Client: What surface of the target does the binder cover?

Consultant: The target is a PilZ domain-containing protein from Oligoflexales. The site spans several strands and neighbouring loops and helices, mixing aromatic, aliphatic and charged side chains.

Client: Here is the target sequence: MSGQAVRRRYIRAAPDDNEYVQIDHKLEGDFTFSYAALVVEESPLGGCSIVCLDSVGLEKGSVCRMKVGHMAPLRSEIVWVKVLDEHVVRLGVKFLE

And here is the starting antibody Fv: VH: QVQLVQSGAEVKKPGSSVKVSCEASGVTFGFNWISWVRQAPGQGLEWMGGIITLDGYTNYAQKFQGRVTITADGLTSTVYMELSRLRSEDTAVYFCARPLIRNVLLLFALGIWGQGTMVTVSA VL: DIQMTQSPSSLSASVGDRVTITCRASQSIKRILNWYQQKPGKAPSLLIFSATSLLSGVPSRFSGSGSGTDFTLTISSLQPEDFATYYCQQFGDGRFTFGQGTKVEIK

Computed backbone of the complex, before any changes:
């Protein structure tokens, strides 16, 4: 992975690149994009952490569906919340499948 | 810097369709959500719909559902908006726009705009 | 659907005046509220995002405030280049919604 080439290419890369997640607050029906966040870190244990605005309306224990990059939507649970700034939170996400 | 360049002005007859292109240059990796916003002469801004270019997901405003189709060609970094069954009320400038994705606070704002494409619908 | 109502629809002001434009959402939208300036014949330009944050390069005479349903754009001392139309915009459920606009005209 090249740091300069990443800005101009469609390349799947480590979490330190801007990778987004699409969020659907509904657990049923066709997936609909209702909110977006940025992926900060991926876990080999089936999860990730994301950064979003506090308006996302998800807190510890919330369950939603998330689509990370090209992946199919996954049922996802918020397992922790960390306030980073006045309006910015980092959420720990566990994929449930 | 990211720029959005749109196709040129169009004059159309009622009942026809128009397809406006929006080419992104300086493409960045990650979230690309291109929206189409129109503005009739002397009127306000009206969101028509948008596309997430990574996976082709589209969302359309209710008013335009069934008449608008937004598509993307990743090879050319171009998004298209097609509006069918044109009426005189569709005379407007059509803009494409996208977020600045450099921080999370900007994801829900349209920070980058194309120059606009005038579409005139007249008999 | 969330509706955004701007007030006033237009106003006349002189250079140096303090100008206040309001935007009301039909239901709470927290802080996903952005402000744009548009001059005739041009695309809109983003001024303020997340209700209160100025985009880099926007003059400090612009400020935003509010949360929930009521939001305000303030120009502390109007300059000649500020005569334009201003729009608020929110995002929810994958959709963008603009207010109807506020035209700021020279008195």
């Amino acid at each position: 992975m090249s740091g300069q080439a990443v800005r101009r290419r469609y390349i799947r890369a480590a979490p330190d690149d801007n990778e987004y997640v699409q969020i659907d607050h509904k657990l049923e029906g066709d997936f609909t994009f209702s909110y977006a966040a940025l992926v900060v870190e991926e876990s080999p244990l089936g999860g990730c952490s994301i950064v979003c605005l506090d308006s996302v309306g998800l807190e510890k224990g919330s369950v939603c569906r998330m689509k990370v990059g090209h992946m199919a939507p996954l049922r996802s649970e918020i397992v922790w919340v960390k306030v980073l700034d006045e309006h910015v939170v980092r959420l720990g996400v566990k994929f449930l499948e | 810097q990211v720029q959005l360049v749109q196709s040129g002005a169009e004059v159309k007859k009622p009942g026809s369709s128009v397809k406006v292109s929006c080419e992104a240059s300086g493409v960045t990796f990650g979230f690309n959500w291109i929206s189409w916003v129109r503005q009739a002469p002397g009127q306000g801004l009206e969101w028509m719909g948008g596309i997430i270019t990574l996976d082709g997901y589209t969302n359309y405003a209710q008013k335009f559902q069934g008449r608008v189709t937004i598509t993307a060609d990743g090879l050319t970094s171009t998004v298209y908006m097609e509006l069918s069954r044109l009426r005189s009320e569709d005379t407007a400038v059509y803009f494409c726009a996208r977020p600045l994705i450099r921080n999370v606070l900007l994801l829900f704002a349209l920070g980058i705009w194309g120059q606009g494409t005038m579409v005139t619908v007249s008999a | 659907d969330i509706q955004m109502t701007q007030s006033p629809s237009s106003l006349s002001a002189s250079v140096g005046d303090r100008v206040t434009i309001t935007c009301r959402a039909s239901q709470s939208i927290k802080r996903i509220l952005n402000w744009y300036q548009q001059k005739p014949g041009k695309a809109p330009s983003l001024l303020i995002f997340s209700a209160t944050s100025l985009l880099s390069g926007v003059p400090s005479r612009f400020s935003g405030s509010g949360s929930g349903t009521d939001f305000t754009l303030t120009i502390s001392s109007l300059q000649p280049e500020d005569f334009a139309t201003y729009y608020c915009q929110q995002f929810g459920d994958g959709r963008f919604t603009f207010g109807q606009g506020t035209k700021v005209e020279i008195k």

Consultant: Numbering is sequential along each chain. Binder residues are marked VH or VL, and the rest are the target's. Every structure and binding effect here is a computed prediction, presumably reasonable but unmeasured.

Client: In the first round, does VH Val104 to Ile with VH Phe108 to Tyr gain or lose affinity?

Consultant: It gains a great deal of predicted affinity. The starting design has no reliable placement, but now, in CDR-H3, VH Ile104 lies against Tyr10, Ala37, Leu38, Cys52, Leu53 and Val88, with a backbone hydrogen bond to Tyr10. VH Tyr108 rests on Tyr35 and Leu53 and hydrogen-bonds to the Ala36 backbone. Extra hydrophobic bulk and a new hydroxyl could both help. The pair becomes the incumbent, the design that further mutations build on.

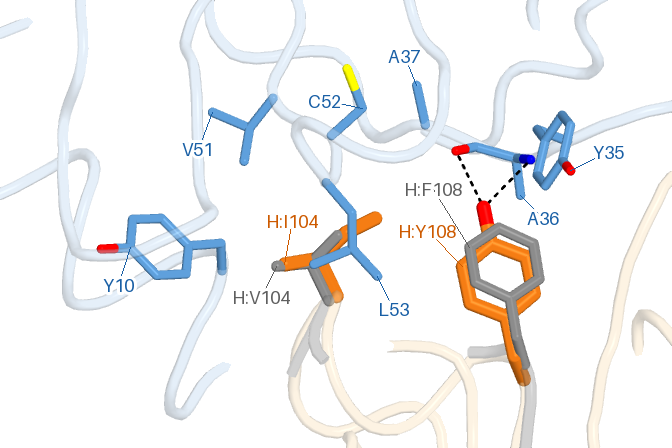
VH Val104 to Ile and VH Phe108 to Tyr, old side chains gray and new ones orange, with target Tyr10, Tyr35, Ala36 and Leu53 in blue. Here and below, any dashes link polar atoms that lie close in one sampled model; the text follows the consensus of the predictions, so the two can differ.

Client: If we introduce VH Tyr108 to Trp, should we expect improvement?

Consultant: No, expect a steep decline. The model can no longer place the binder with confidence. Tryptophan is probably too bulky beside Tyr35 and Leu53, and it lacks the hydroxyl to offer Ala36.

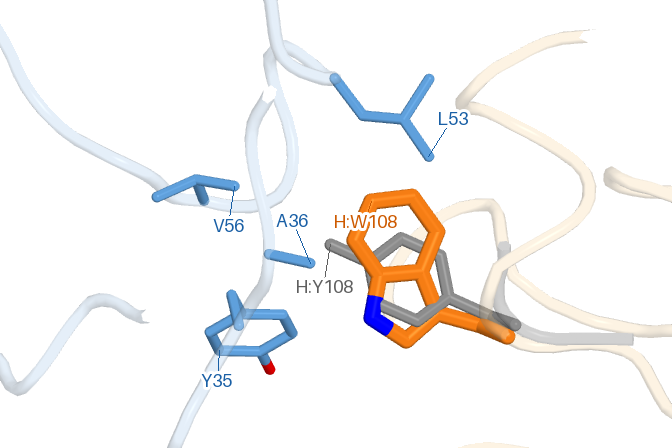
VH Tyr108 to Trp, overlaid on the earlier pose, with target Tyr35, Ala36 and Leu53.

Client: Would VH Asn103 to Met with VL Lys30 to Asn make a stronger or weaker binder?

Consultant: Much weaker, by prediction. In the incumbent, VH Asn103 touches Tyr10 and Ile11, and VL Lys30 in CDR-L1 touches Ser55. The variant has no dependable pose, and either change could be responsible.

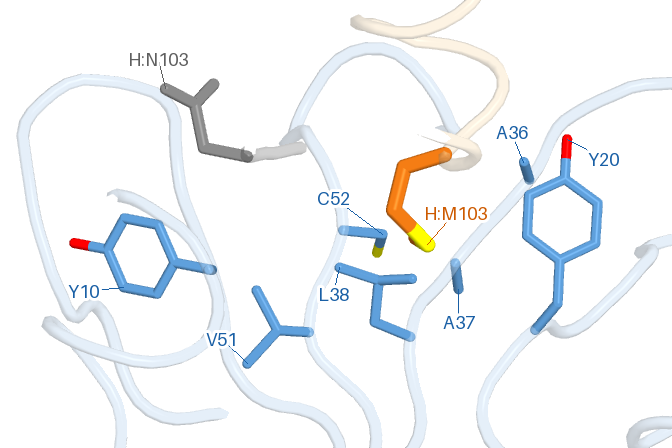
VH Asn103 to Met, overlaid on the earlier pose, with target Tyr10, Tyr20 and Leu38.

Client: Does VH Leu105 to Arg gain or lose affinity?

Consultant: It is predicted to gain. The leucine lies against Leu53, whereas arginine forms a salt bridge with Asp85 and a hydrogen bond to the Glu86 backbone. A long, positive side chain apparently suits this acidic patch, even though VH Leu107 loses touch with Tyr20. This becomes the incumbent.

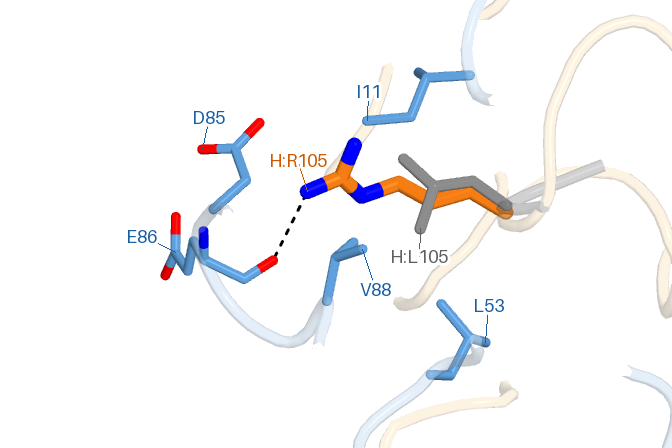
VH Leu105 to Arg, with target Leu53, Asp85 and Glu86.

Client: Should we expect improvement from VH Ile52 to Asn with VH Arg102 to Met?

Consultant: No, expect a large decline. VH Ile52, in CDR-H2, sits against Gln22 and Phe33, and VH Arg102 bonds backbone to backbone with Ala13. The variant finds no convincing placement. A polar amide may suit Phe33 poorly, but this round cannot separate the mutations.

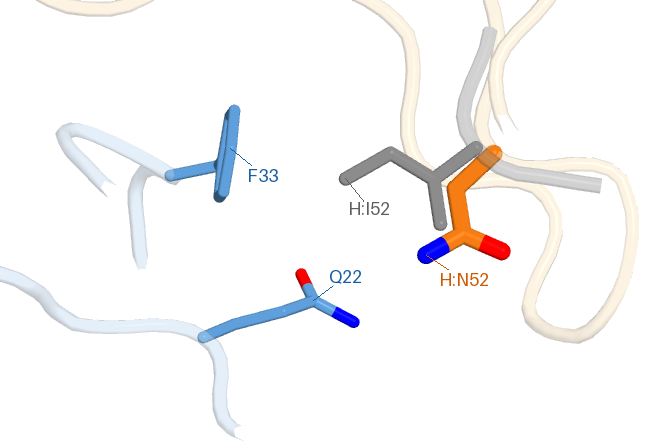
VH Ile52 to Asn, overlaid on the earlier pose, with target Gln22 and Phe33.

Client: Is VL Asp93 to Val stronger or weaker?

Consultant: Neither; predicted binding is comparable. This CDR-L3 residue hydrogen-bonds to Tyr35 through its backbone, which valine does equally well. The incumbent stays.

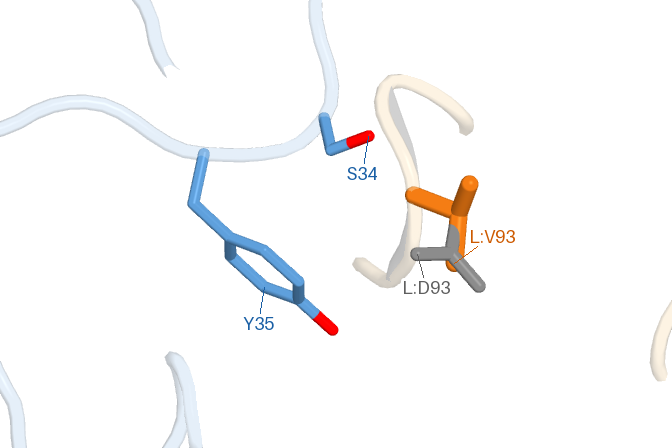
VL Asp93 to Val, with target Ser34 and Tyr35.

Client: Does VH Tyr57 to Phe with VL Lys30 to Leu gain or lose affinity?

Consultant: It loses predicted affinity. The CDR-H2 ring still meets Thr32 and Phe33 and adds Phe31, but gives up its hydrogen bond to the Phe33 backbone. VL Leu30 still touches Ser55, without lysine's bond to that backbone. VH Phe31 and VH Leu54 also lose Asp17. New hydrogen bonds from VH Asn59, VH Arg102 and VH Ile104 apparently fail to compensate.

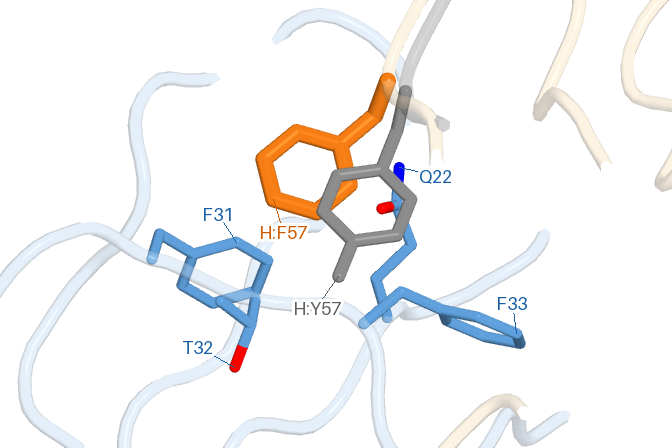
VH Tyr57 to Phe, with target Phe31, Thr32 and Phe33.

Client: If we introduce VH Gly30 to Ser and VH Tyr108 to Leu, should the binder improve?

Consultant: No, expect a sharp decline, with no trustworthy pose. VH Gly30, in CDR-H1, only grazes Asp17. Leucine offers neither the ring that meets Tyr35 nor the hydroxyl for Ala36, though the serine may also hurt.

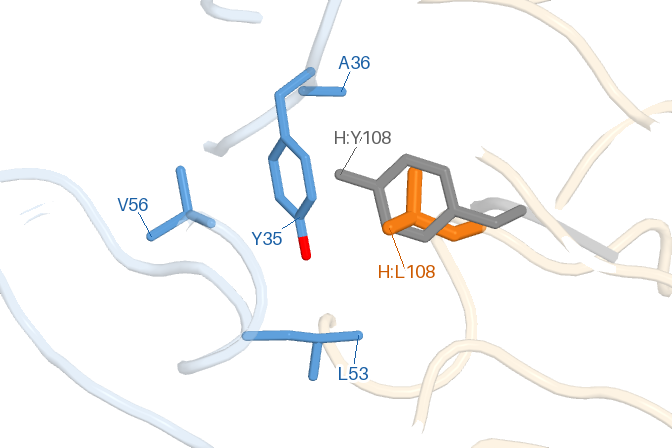
VH Tyr108 to Leu, with target Tyr35, Ala36 and Leu53.

Client: Would VH Phe31 to Ile with VH Asp55 to Tyr be stronger or weaker?

Consultant: Far weaker in the model, which cannot settle on a pose. VH Phe31 lies on Tyr20 and bonds to Asp17 through its backbone, while VH Asp55 hydrogen-bonds to Gln22 and forms a salt bridge with Lys67. Losing either the ring or the charge could explain it.

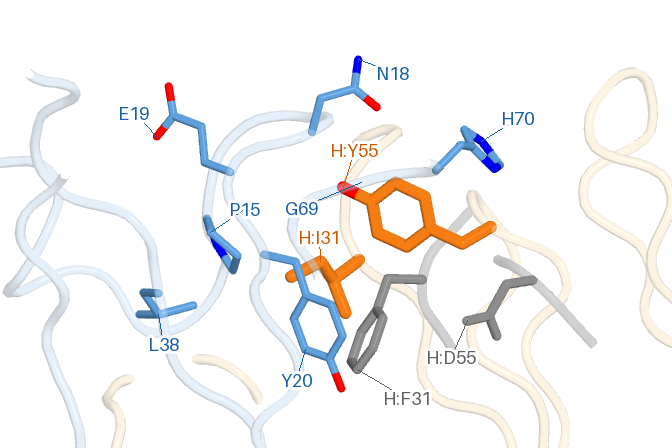
VH Phe31 to Ile and VH Asp55 to Tyr, with target Tyr20, Gly69 and His70.

Client: Does VH Ile52 to Gln gain or lose affinity?

Consultant: It loses heavily in the prediction, and the placement becomes uncertain. This mutation stands alone, so together with the asparagine result it suggests that the spot against Gln22 and Phe33 prefers a branched hydrophobe to an amide.

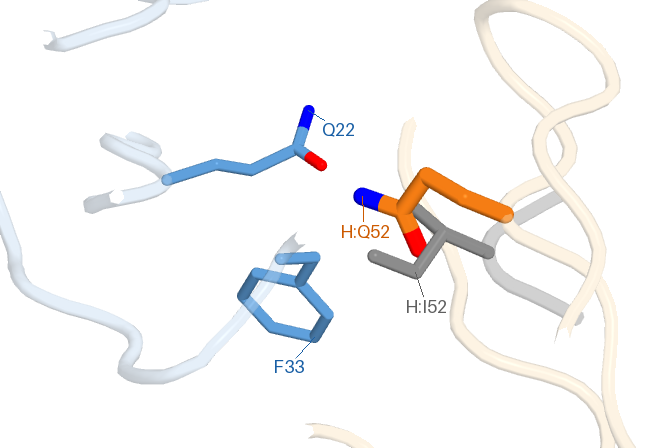
VH Ile52 to Gln, with target Gln22 and Phe33.

Client: Should we expect VH Arg105 to Asp to improve things?

Consultant: No, expect a large decline. Aspartate touches Leu53, as leucine does, but the links to Asp85 and Glu86 vanish. Its negative charge is probably repelled by that acidic pair.

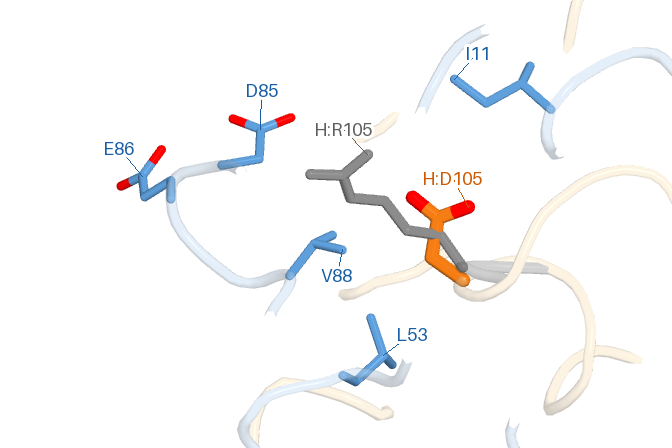
VH Arg105 to Asp, with target Leu53, Asp85 and Glu86.

Client: Is VH Gly30 to Lys stronger or weaker?

Consultant: Predicted to be much weaker. Although Asp17 is near the glycine, lysine makes no lasting contact with the target. VH Leu54 loses Asp17, while VH Ile104 picks up Val51 and VH Leu107 picks up Ala36. These shifts hardly explain so large a drop; perhaps the loop needs glycine's flexibility.

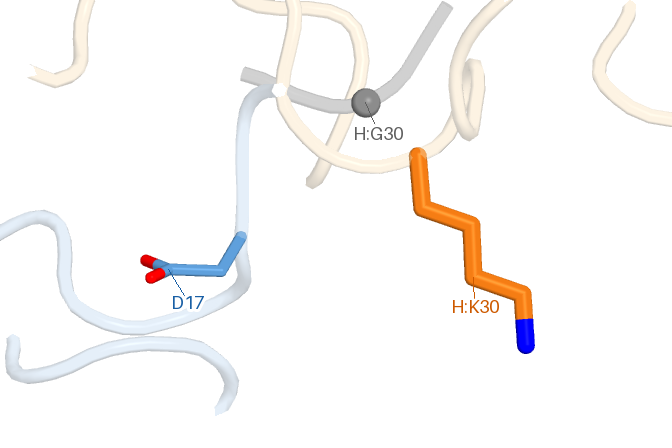
VH Gly30 to Lys, with target Asp17.

Client: Does VH Trp33 to Leu with VH Tyr108 to Leu gain or lose affinity?

Consultant: Predicted affinity falls sharply. VH Leu33 only brushes Phe33, where tryptophan rests firmly, and VH Leu108 keeps none of tyrosine's contacts steadily. VH Tyr57 also loses its bond to Phe33, VL Ile32 loses Ser55, and VL Phe91 loses Tyr35. Shrinking both aromatics seems to loosen the wider interface.

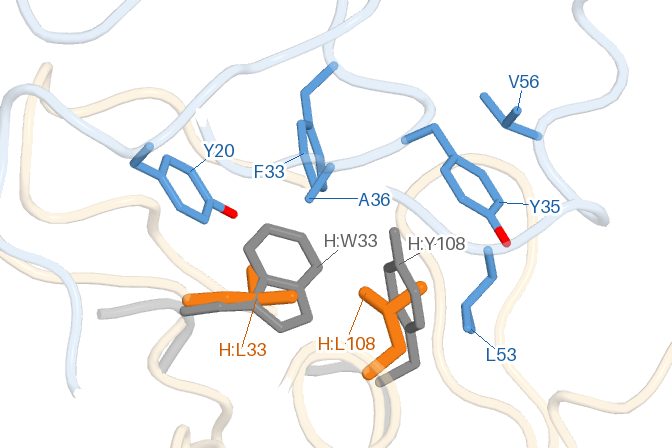
VH Trp33 to Leu and VH Tyr108 to Leu, with target Phe33, Tyr35 and Leu53.

Client: If we introduce VH Arg105 to Gly and VH Tyr108 to His, should we expect improvement?

Consultant: No, expect a major decline, with no credible placement. Glycine cannot bridge to Asp85, and histidine is shorter and more polar than the tyrosine that spans Tyr35, Leu53 and Ala36. Both may contribute.

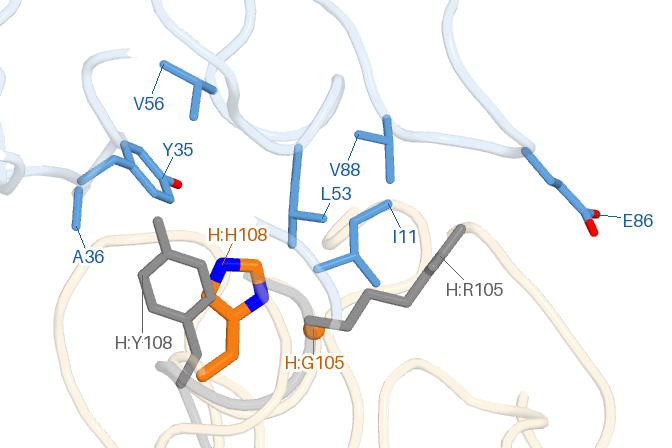
VH Arg105 to Gly and VH Tyr108 to His, overlaid on the earlier pose, with target Tyr35, Ala36, Leu53 and Glu86.

Client: Would VH Leu54 to Ser with VL Arg31 to Lys be stronger or weaker?

Consultant: Far weaker, as modelled. The leucine covers Asp17, Gly69 and His70, but serine only skims His70. VL Lys31 trades arginine's hydrogen bond and contact with His87 for a salt bridge to Glu86. VH Phe31 and VH Asp55 lose their hydrogen bonds to Asp17 and Gln22, while VH Tyr57 and VH Asn59 rearrange their contacts. Lost leucine bulk is a plausible cause, but is not isolated.

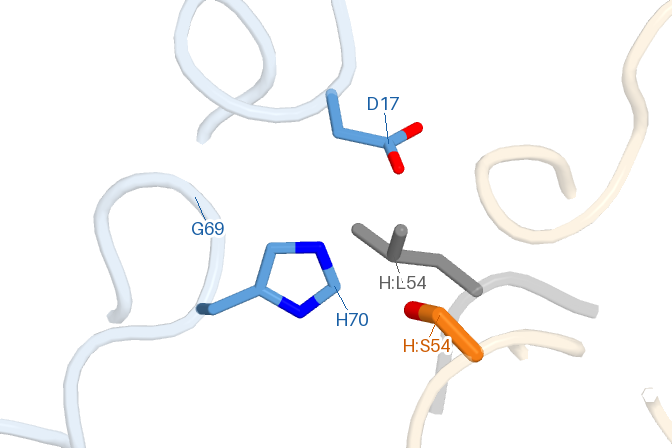
VH Leu54 to Ser, with target Asp17, Gly69 and His70.

Client: Does VL Arg31 to Ser with VL Asp93 to Val gain or lose affinity?

Consultant: It gains, according to the prediction. Serine gives up the hydrogen bond to His87 but stays against it, and bonds to Ser55 through both backbone and side chain. VL Val93 keeps the backbone bond to Tyr35 and adds contact with Ser34. Valine alone makes no real difference, so the small polar serine probably drives the gain, perhaps with valine's help. Both join the incumbent.

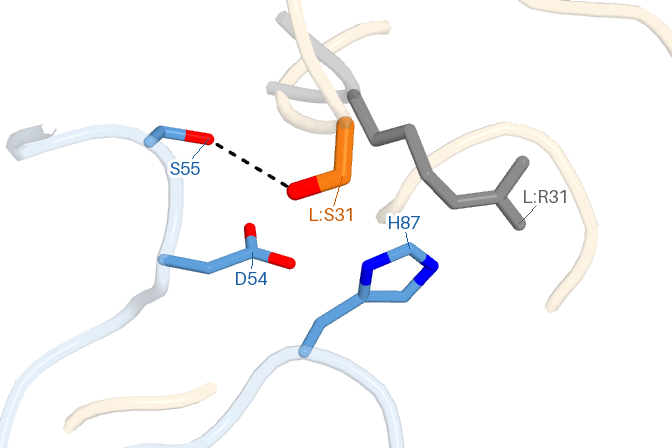
VL Arg31 to Ser, with target Asp54, Ser55 and His87.

Client: Should we expect improvement from VH Phe31 to Leu?

Consultant: No, expect a steep decline. Leucine still touches Tyr20, but the backbone hydrogen bond to Asp17 disappears. The aromatic ring may hold CDR-H1 in position, which would also fit the isoleucine result.

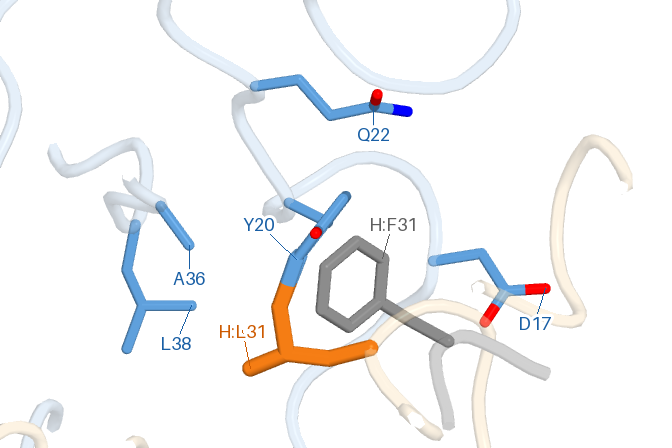
VH Phe31 to Leu, with target Asp17 and Tyr20.

Client: Which design is best overall?

Consultant: The one carrying VH Ile104, VH Arg105, VH Tyr108, VL Ser31 and VL Val93. It is predicted to bind far better than the start, with moderate confidence in the interface.

Its sequence is: VH: QVQLVQSGAEVKKPGSSVKVSCEASGVTFGFNWISWVRQAPGQGLEWMGGIITLDGYTNYAQKFQGRVTITADGLTSTVYMELSRLRSEDTAVYFCARPLIRNIRLLYALGIWGQGTMVTVSA VL: DIQMTQSPSSLSASVGDRVTITCRASQSIKSILNWYQQKPGKAPSLLIFSATSLLSGVPSRFSGSGSGTDFTLTISSLQPEDFATYYCQQFGVGRFTFGQGTKVEIK

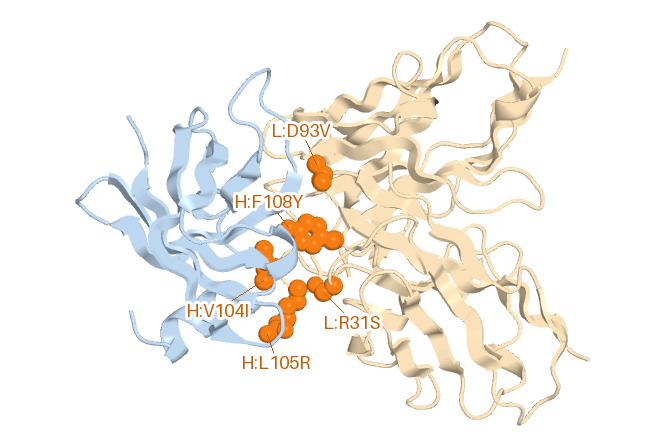
The whole final complex, target pale blue and binder pale orange, with side chains that differ from the start as orange spheres.

Client: So what does this target want from a binder?

Consultant: In CDR-H3, the predictions favor a hydrophobe such as VH Ile104 against Tyr10, Cys52 and Leu53, the ring and hydroxyl of VH Tyr108 at Tyr35 and Ala36, and positive VH Arg105 facing Asp85. They also favor aromatic VH Phe31 on Tyr20, hydrophobic VH Ile52 on Phe33, and small, polar VL Ser31 beside Ser55.

Paired mutations suggest, less firmly, keeping the bulk of VH Trp33 and VH Leu54, the charge of VH Asp55 near Lys67, and the hydroxyl of VH Tyr57. VL position 93 accepts aspartate or valine. The predictions argue against an acid at VH 105, amides at VH 52, aliphatic residues at VH 31, and replacing VH Gly30 or VH Tyr108.